Scientist: The target is a transcriptional regulator from Paenibacillus, possibly just one domain of it: MRLSQKSLEIACSILNYQNKRGMPPTVDEIRNFVGLRNRSTVYAHLKKLKEEGVVDWVSGESRTLNVLRSDFVVSEYARLLHEKRSDYIYK

The starting antibody Fv, numbered sequentially along each chain, is: VH: EVQLLESGGGLVQPGGSLRLSCAASGFTSSSDFSSWVRQAPGKGLELVSDIFTDDFLTATYYSDSVKDRFTISRDDSKNTLYLQMNSLRAEDTAVYYCTVEKPGRRPYWGQGTLVTVSS VL: DIQLTQSPSSLSASVGDRVTITCRASQSVTSSGKNRLHWYQQKPGKAPKLLIYRGSNLFSGVPSRFSGSGSGTDFTLTISSLQPEDFATYYCQHLLSMPFTFGGGTKVEIK

Predicted complex (target, then binder):
Amino acid sequence: MRLSQKSLEIACSILNYQNKRGMPPTVDEIRNFVGLRNRSTVYAHLKKLKEEGVVDWVSGESRTLNVLRSDFVVSEYARLLHEKRSDYIYK
Amino acid sequence: EVQLLESGGGLVQPGGSLRLSCAASGFTSSSDFSSWVRQAPGKGLELVSDIFTDDFLTATYYSDSVKDRFTISRDDSKNTLYLQMNSLRAEDTAVYYCTVEKPGRRPYWGQGTLVTVSS
Amino acid sequence: DIQLTQSPSSLSASVGDRVTITCRASQSVTSSGKNRLHWYQQKPGKAPKLLIYRGSNLFSGVPSRFSGSGSGTDFTLTISSLQPEDFATYYCQHLLSMPFTFGGGTKVEIK
Repeated sequence: MRLSQKSLEIACSILNYQNKRGMPPTVDEIRNFVGLRNRSTVYAHLKKLKEEGVVDWVSGESRTLNVLRSDFVVSEYARLLHEKRSDYIYK
Repeated sequence: EVQLLESGGGLVQPGGSLRLSCAASGFTSSSDFSSWVRQAPGKGLELVSDIFTDDFLTATYYSDSVKDRFTISRDDSKNTLYLQMNSLRAEDTAVYYCTVEKPGRRPYWGQGTLVTVSS
Repeated sequence: DIQLTQSPSSLSASVGDRVTITCRASQSVTSSGKNRLHWYQQKPGKAPKLLIYRGSNLFSGVPSRFSGSGSGTDFTLTISSLQPEDFATYYCQHLLSMPFTFGGGTKVEIK
């Protein structure tokens, strides 16, 4: 299963916020952290993540986002970071 | 130019602990990859641990041979990479190198520090 | 974990010989069209030095007698005309996924 970098950034942001604050972030907090202009773009990523079984939430309730596959998110984002590593020495 | 200087090696008994440090003159980005690589006398290179940090994740990895005994960490305010080594075994005897990979630059290696684990 | 198998483990050759060293990975280390494999040279008592990055790219300052080729699981380091200063051990390393393992090394001795 392959998720976009932005989807994985969103999932990581949920994990980091939960770890630091003891509660899930709001969609606006995610939008700011990942540098997106519109909430609708964040929701599109969240829907994709939910379709893949990575996140879940309670409809209509704030601060209910939950990452169901945290080890997968961490390992997949780390994989993307390591792909970027080879770009560091191209030049 | 990045210069790396390892320290903290020495002689230690089995079951002991040791903390290696790698001082760097050029951690200019939080997106650097940093590693510890070891080489037992007369043997090849073995990756021990790797660490990467960006705005969204700190990722660490450990070889199976050191998992749960060694801990890699970074202190960016001191430009220093650490390796905490616990429950040391004779097979951990090696020269330990730190490495840093920065955007657009070659990988940099320190000159290594010797760790000897024996009775 | 990805295993890298180098062949030969050692060799002896004369100055001027063409030397070929291979590295075989237990799975492909090619991703997004890039060969995520590096070659290092290490002389006794010294830290390794990068020779070839991403399978075939010669690093700056490395003599042109060094070259790399291959893709997927099979990679080759070639020294077209061996020089006395090329006495060293050569390692491949993959950077596809952690752990970024090394091959077992190939020791090159000059006759």

Colleague: Every structure and outcome here is a computed prediction, and none is an experimental measurement.

Scientist: How does the first step, VH F56V+P107V with VL R54W+F100Y, fare?

Colleague: It ranks lower than its parent, the starting design. There, VH Phe56 lies against target Glu9, Phe33, Val34 and Tyr77, and VL Arg54 forms a salt bridge with target Asp87. Valine offers less surface and tryptophan has no charge, but the variant has no reliable pose, and no single mutation can be blamed.

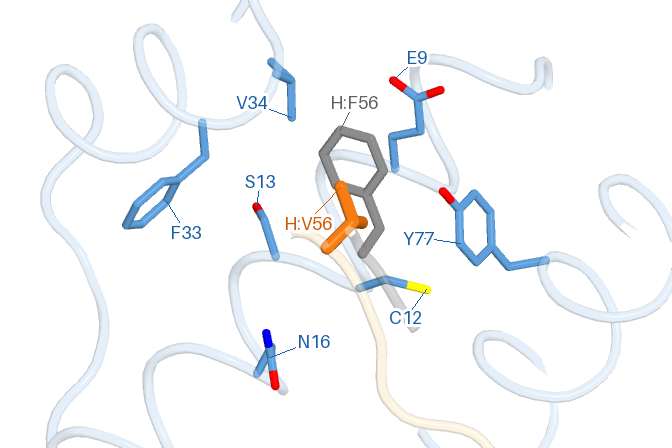
VH F56V is shown near target Phe33, Val34 and Tyr77, with the old side chain gray, the new one orange and target residues blue. Here and below, any dashes link polar atoms that lie close in one sampled model; a bond that most other predictions lack is treated as absent in the text.

Scientist: What about VH F33I+E101D+P107F with VL Y53E?

Colleague: That ranks lower too, with no dependable placement. In the parent, VH Phe33 contacts target Leu81, His82, Arg85 and Tyr88, VH Glu101 pairs with that arginine, and VL Tyr53 meets target Ile89 and Tyr90. Removing those rings and shortening the acid may loosen the fit.

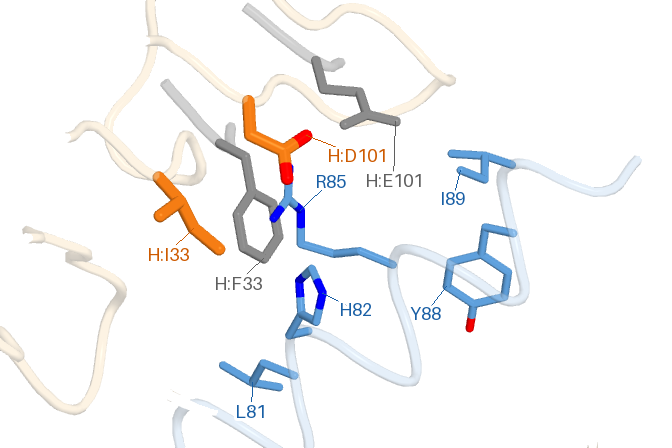
VH F33I+E101D is shown beside target His82, Arg85 and Tyr88.

Scientist: And VL L95I alone?

Colleague: It ranks below the parent. VL Leu95 rests against target Arg85. Isoleucine is the same size but branches nearer the backbone, so shape may matter, although the new pose is too uncertain to confirm it.

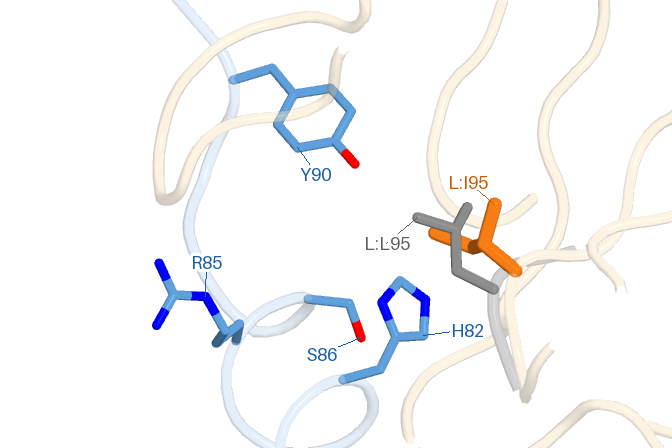
VL L95I is shown with target Arg85 and Ser86.

Scientist: What does VL S31F do?

Colleague: The design ranks lower and lacks a clear pose. VL Ser31 only grazes target Glu83, so lost contact explains little. A bulky, nonpolar ring may be a poor neighbor for that acid.

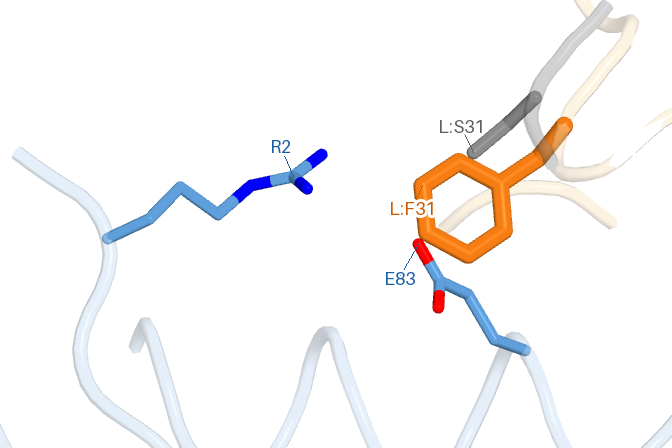
VL S31F is laid onto the parent's pose near target Arg2 and Glu83.

Scientist: Next is VH L57R+K102W+R105V with VL F100S.

Colleague: This ranks lower, and its placement is unresolved. VH Leu57 normally sits against target Val74, Tyr77 and Ala78, a largely nonpolar patch unlikely to welcome arginine. Serine also removes the VL Phe100 ring from target His82 and Arg85. Either could contribute.

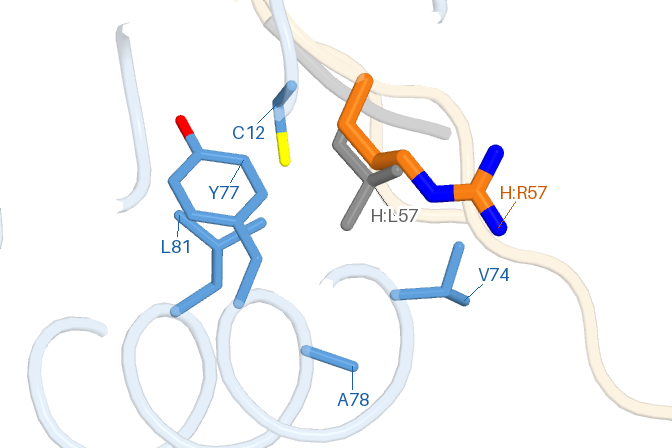
VH L57R is shown beside target Val74, Tyr77 and Ala78.

Scientist: How about VH D54M+G104I with VL K34Y+R36Y?

Colleague: It ranks lower. In the parent, VH Asp54 hydrogen-bonds to target Tyr77, VL Lys34 pairs with target Asp87, and VL Arg36 bonds to target Ser86 and the Glu83 backbone. Removing positive charges near these acids may hurt, but there is no trustworthy new pose to check.

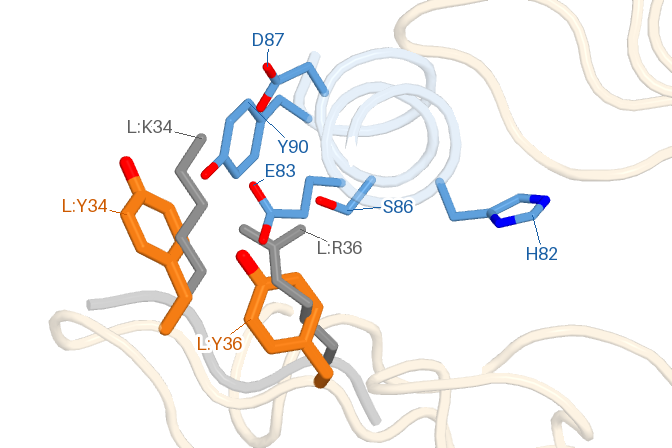
VL K34Y+R36Y is laid onto the parent's pose near target Glu83, Ser86 and Asp87.

Scientist: What happens with VH F56N by itself?

Colleague: The variant ranks lower, with no settled pose. Small, polar asparagine probably cannot replace the ring's broad contact with target Glu9, Phe33, Val34 and Tyr77. This time the drop belongs to one mutation.

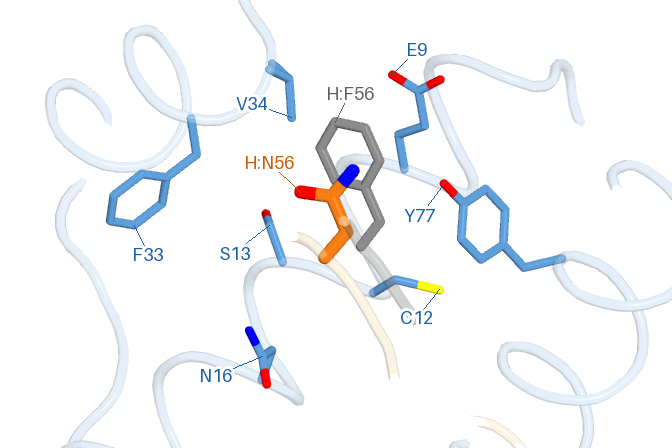
VH F56N is shown among target Glu9, Phe33, Val34 and Tyr77.

Scientist: And VH G104P?

Colleague: It also ranks lower. VH Gly104 makes a backbone-to-backbone hydrogen bond with target Tyr88. Proline lacks an amide hydrogen and restricts the loop, which could disrupt that arrangement, though the variant cannot be placed reliably.

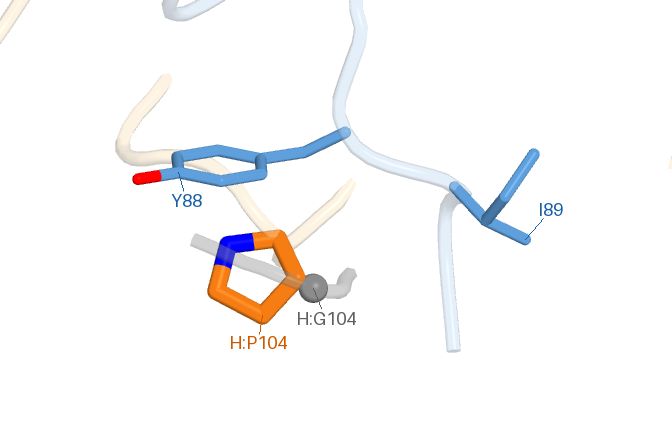
VH G104P is shown next to target Tyr88 and Ile89.

Scientist: What of VH F33I+D54N+F56Y with VL R54K?

Colleague: Together they rank lower and leave the pose uncertain. VH Phe33 loses its ring beside target Arg85. The other mutations are conservative, yet they alter residues contacting target Tyr77 and Asp87. Their effects cannot be separated.

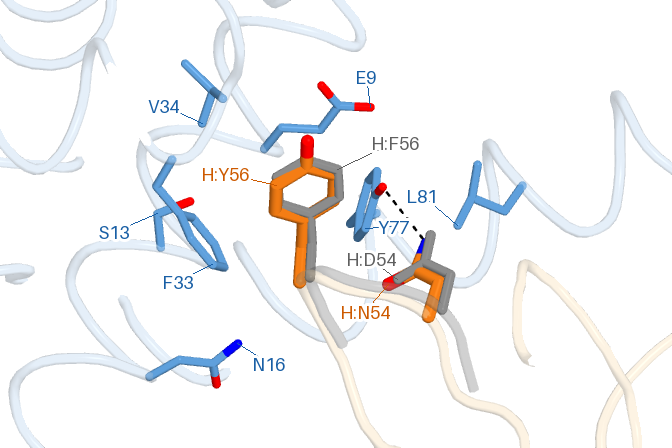
VH D54N+F56Y is shown near target Phe33, Val34 and Tyr77.

Scientist: Where does VH F33D+S35W+R105F+R106V land?

Colleague: Lower than the parent, without a convincing pose. Aspartate might seem suited to target Arg85, but it gives up the aromatic packing of VH Phe33. Tryptophan may also crowd the spot where VH Ser35 just reaches that arginine.

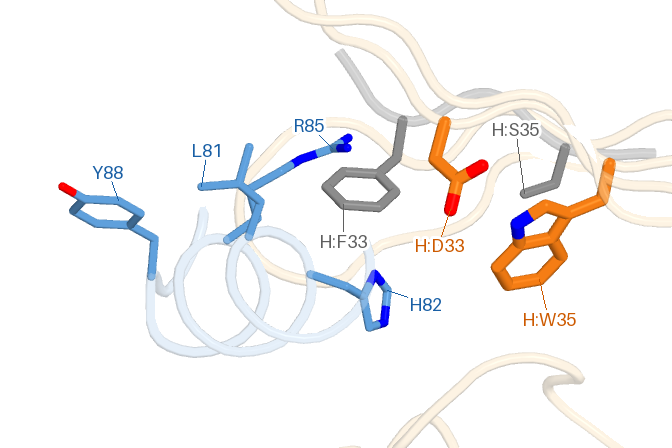
VH F33D+S35W is shown with target Leu81, His82, Arg85 and Tyr88.

Scientist: What does VH R105P do?

Colleague: It ranks far higher and becomes the parent. The backbone bond from VH Arg105 to target Tyr88 disappears, and proline only brushes target Ser86, so its own contacts don't explain the gain. The pose shifts: target Arg85 trades its salt bridge with VH Glu101 for one with VH Asp32 and gains a hydrogen bond from the VH Ser31 backbone. VH Leu57 leaves target Ala78 and meets Cys12. Proline may favor a better-fitting shape of CDR-H3.

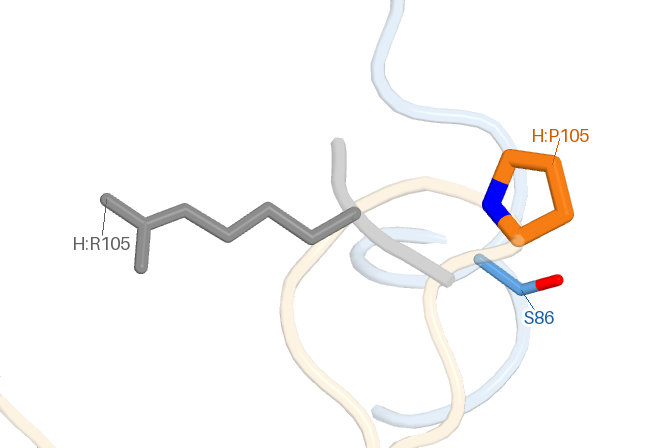
VH R105P is shown near target Ser86, with the old binder laid onto the new pose.

Scientist: From there, what about VH S29F+F52M+D54N+P107N?

Colleague: It ranks higher, and all four carry forward. VH Asn107 hydrogen-bonds to target Tyr90, where proline had no steady contact. VH Asn54 keeps the bond to target Tyr77, suggesting that it needs no charge. VH Met52 makes less contact than phenylalanine did, just reaching target Leu81, and VH Phe29 makes no lasting contact. The pose shifts again, bringing VH Phe33 onto target Ile89 and pairing VH Asp50 with target Arg85. The credit belongs to the set.

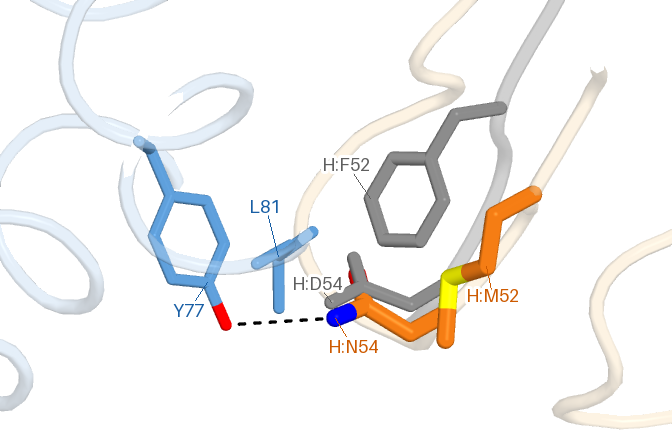
VH F52M+D54N is shown beside target Tyr77 and Leu81.

Scientist: And VL F100Y alone?

Colleague: It ranks about level, so the parent stays. Tyrosine still lies against target Arg85 but exchanges packing on target His82 for a hydrogen bond to its backbone, perhaps an even trade.

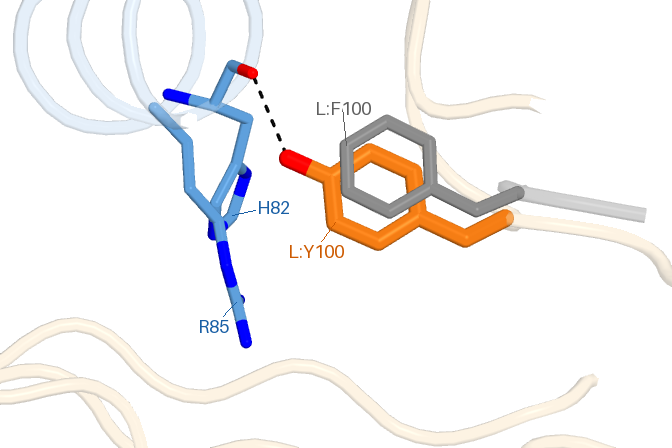
VL F100Y is shown with target His82 and Arg85.

Scientist: How does VH D50P+P103L with VL Y53F+L95V fare?

Colleague: This step ranks lower. VH Pro50 touches target His82 but cannot keep aspartate's salt bridge to target Arg85. VH Leu103 retains contact with target Tyr88 and Ile89, VL Phe53 still meets target Tyr90, and VL position 95 stays marginal. The lost charge pair is a plausible cause, though it is not isolated.

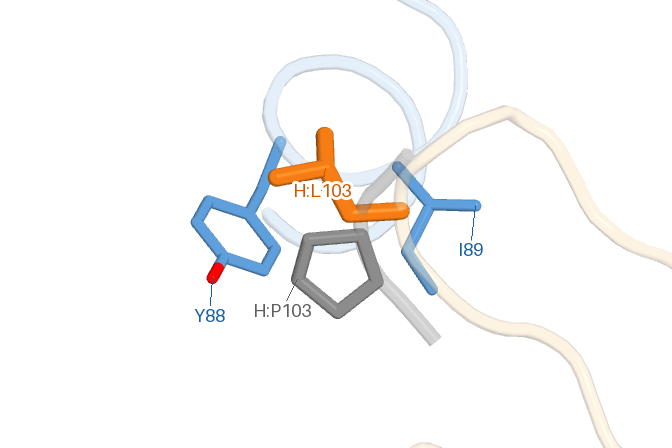
VH P103L is shown against target Tyr88 and Ile89.

Scientist: What about VH F33I+L57P+A59P+G104S?

Colleague: It ranks far lower, and no credible pose emerges. In the parent, VH Leu57 covers target Val74 and Tyr77, and VH Ala59 meets target Ala78. Two prolines could distort this part of CDR-H2, while VH Phe33 loses the ring that contacts target His82, Arg85 and Ile89.

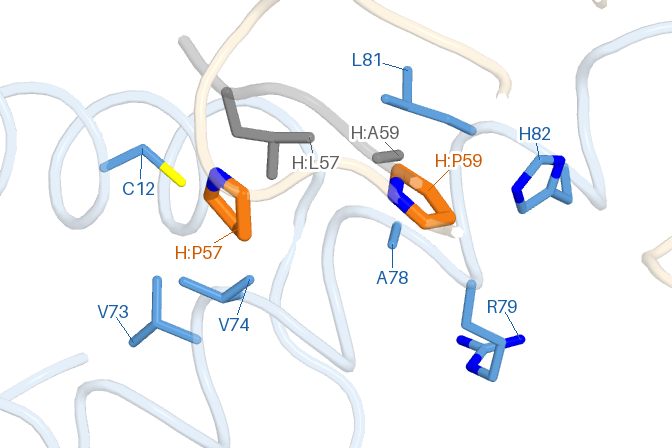
VH L57P+A59P is laid onto the parent's pose near target Val74 and Ala78.

Scientist: And VH R106N with VL F100Y?

Colleague: The pair ranks higher and makes the new parent. VH Asn106 lightly touches target Ile89 and Tyr90, where arginine had no stable contact. VL Tyr100 bonds to the target His82 backbone while keeping the packing on His82 and Arg85. VL Ser31 and Ser32 gain hydrogen bonds to target Glu83 and Lys84, respectively, though some packing on target Ala78 and Lys91 goes. Since VL F100Y alone was level, VH R106N appears to make the difference, possibly in cooperation with it.

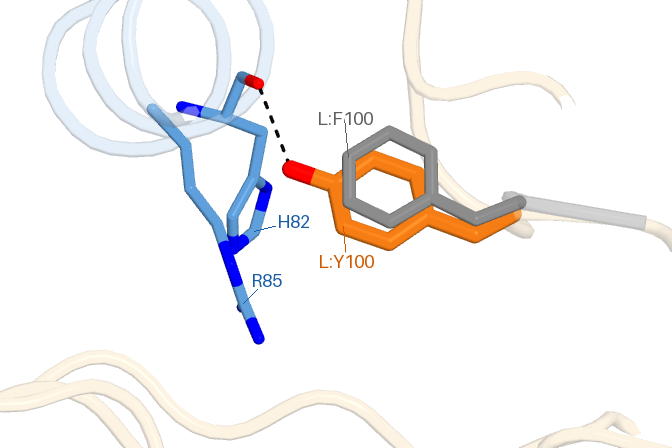
VL F100Y is shown beside target His82 and Arg85.

Scientist: What comes of VH F33V+P105S+N107F with VL R54N?

Colleague: It ranks far lower. VH Val33 keeps target Arg85 but no longer reaches Tyr88 or Ile89. VH Phe107 loses the hydrogen bond to target Tyr90, and VL Asn54 loses both the salt bridge to target Asp87 and the bond to the Tyr90 backbone. VH Ser105 adds a backbone bond with target Ile89, apparently too little to compensate.

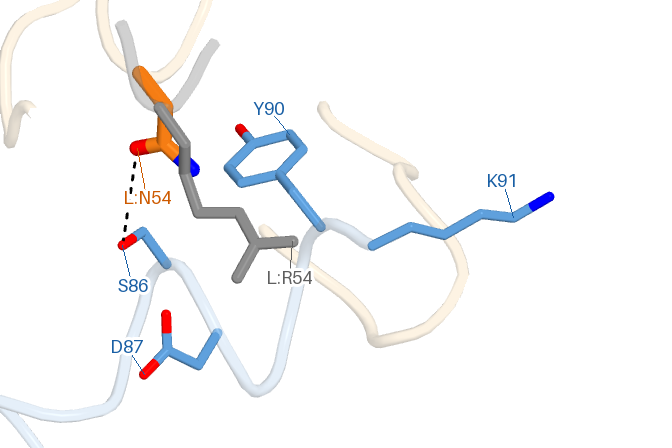
VL R54N is shown near target Ser86, Asp87 and Tyr90.

Scientist: How about VH G104K with VL K34F?

Colleague: Its rank is essentially unchanged, and neither is kept. VL Phe34 lies against target Asp87 in place of lysine's salt bridge, and VH Lys104 loses glycine's faint touch on target Ile89. VH Pro105 loses its packing as VH Asn106 settles against target Tyr90. That particular salt bridge seems dispensable in this combination.

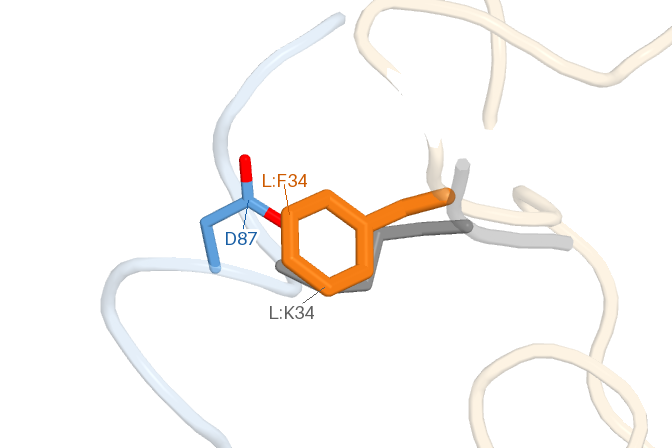
VL K34F is shown next to target Asp87.

Scientist: Which design is best overall?

Colleague: The one carrying VH S29F+F52M+D54N+R105P+R106N+P107N with VL F100Y. It ranks far higher than the start and has a confidently predicted interface: VH: EVQLLESGGGLVQPGGSLRLSCAASGFTFSSDFSSWVRQAPGKGLELVSDIMTNDFLTATYYSDSVKDRFTISRDDSKNTLYLQMNSLRAEDTAVYYCTVEKPGPNNYWGQGTLVTVSS VL: DIQLTQSPSSLSASVGDRVTITCRASQSVTSSGKNRLHWYQQKPGKAPKLLIYRGSNLFSGVPSRFSGSGSGTDFTLTISSLQPEDFATYYCQHLLSMPYTFGGGTKVEIK

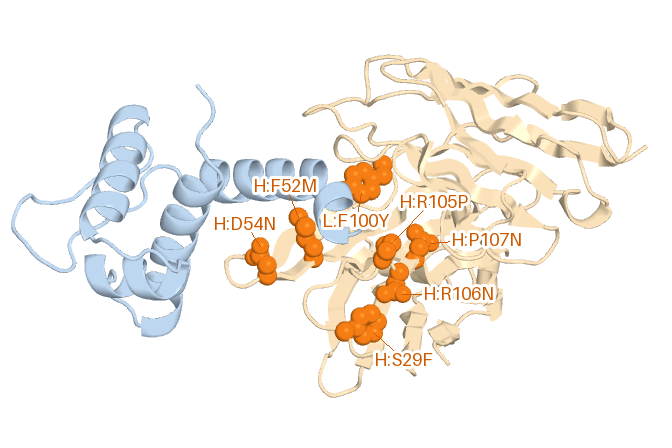
The whole final complex is shown with the target pale blue, the binder pale orange and side chains that differ from the start as orange spheres.

Scientist: So what does this target want from a binder?

Colleague: The predictions favor phenylalanine at two sites: VH Phe56 against target Phe33, Val34 and Tyr77, and VH Phe33 against target Arg85, Tyr88 and Ile89, although the latter changes only alongside other mutations. They favor complementary charges, with VH Asp50 and Glu101 at target Arg85 and VL Arg36 and Arg54 at target Asp87. Neutral hydrogen-bonding side chains suit the target's tyrosines, with VH Asn54 at Tyr77 and VH Asn107 at Tyr90, while a ring at VL position 100 covers target His82 and Arg85.

The clearest predicted gain comes from proline at VH position 105, probably through loop shape, and asparagine is favored next to it at 106 when VL Tyr100 is present. Proline's benefit is specific to its site, since it ranks lower at VH position 104. The predictions also argue against shrinking the aromatic anchors, removing the acid at VH position 50 or putting a bulky ring at VL position 31.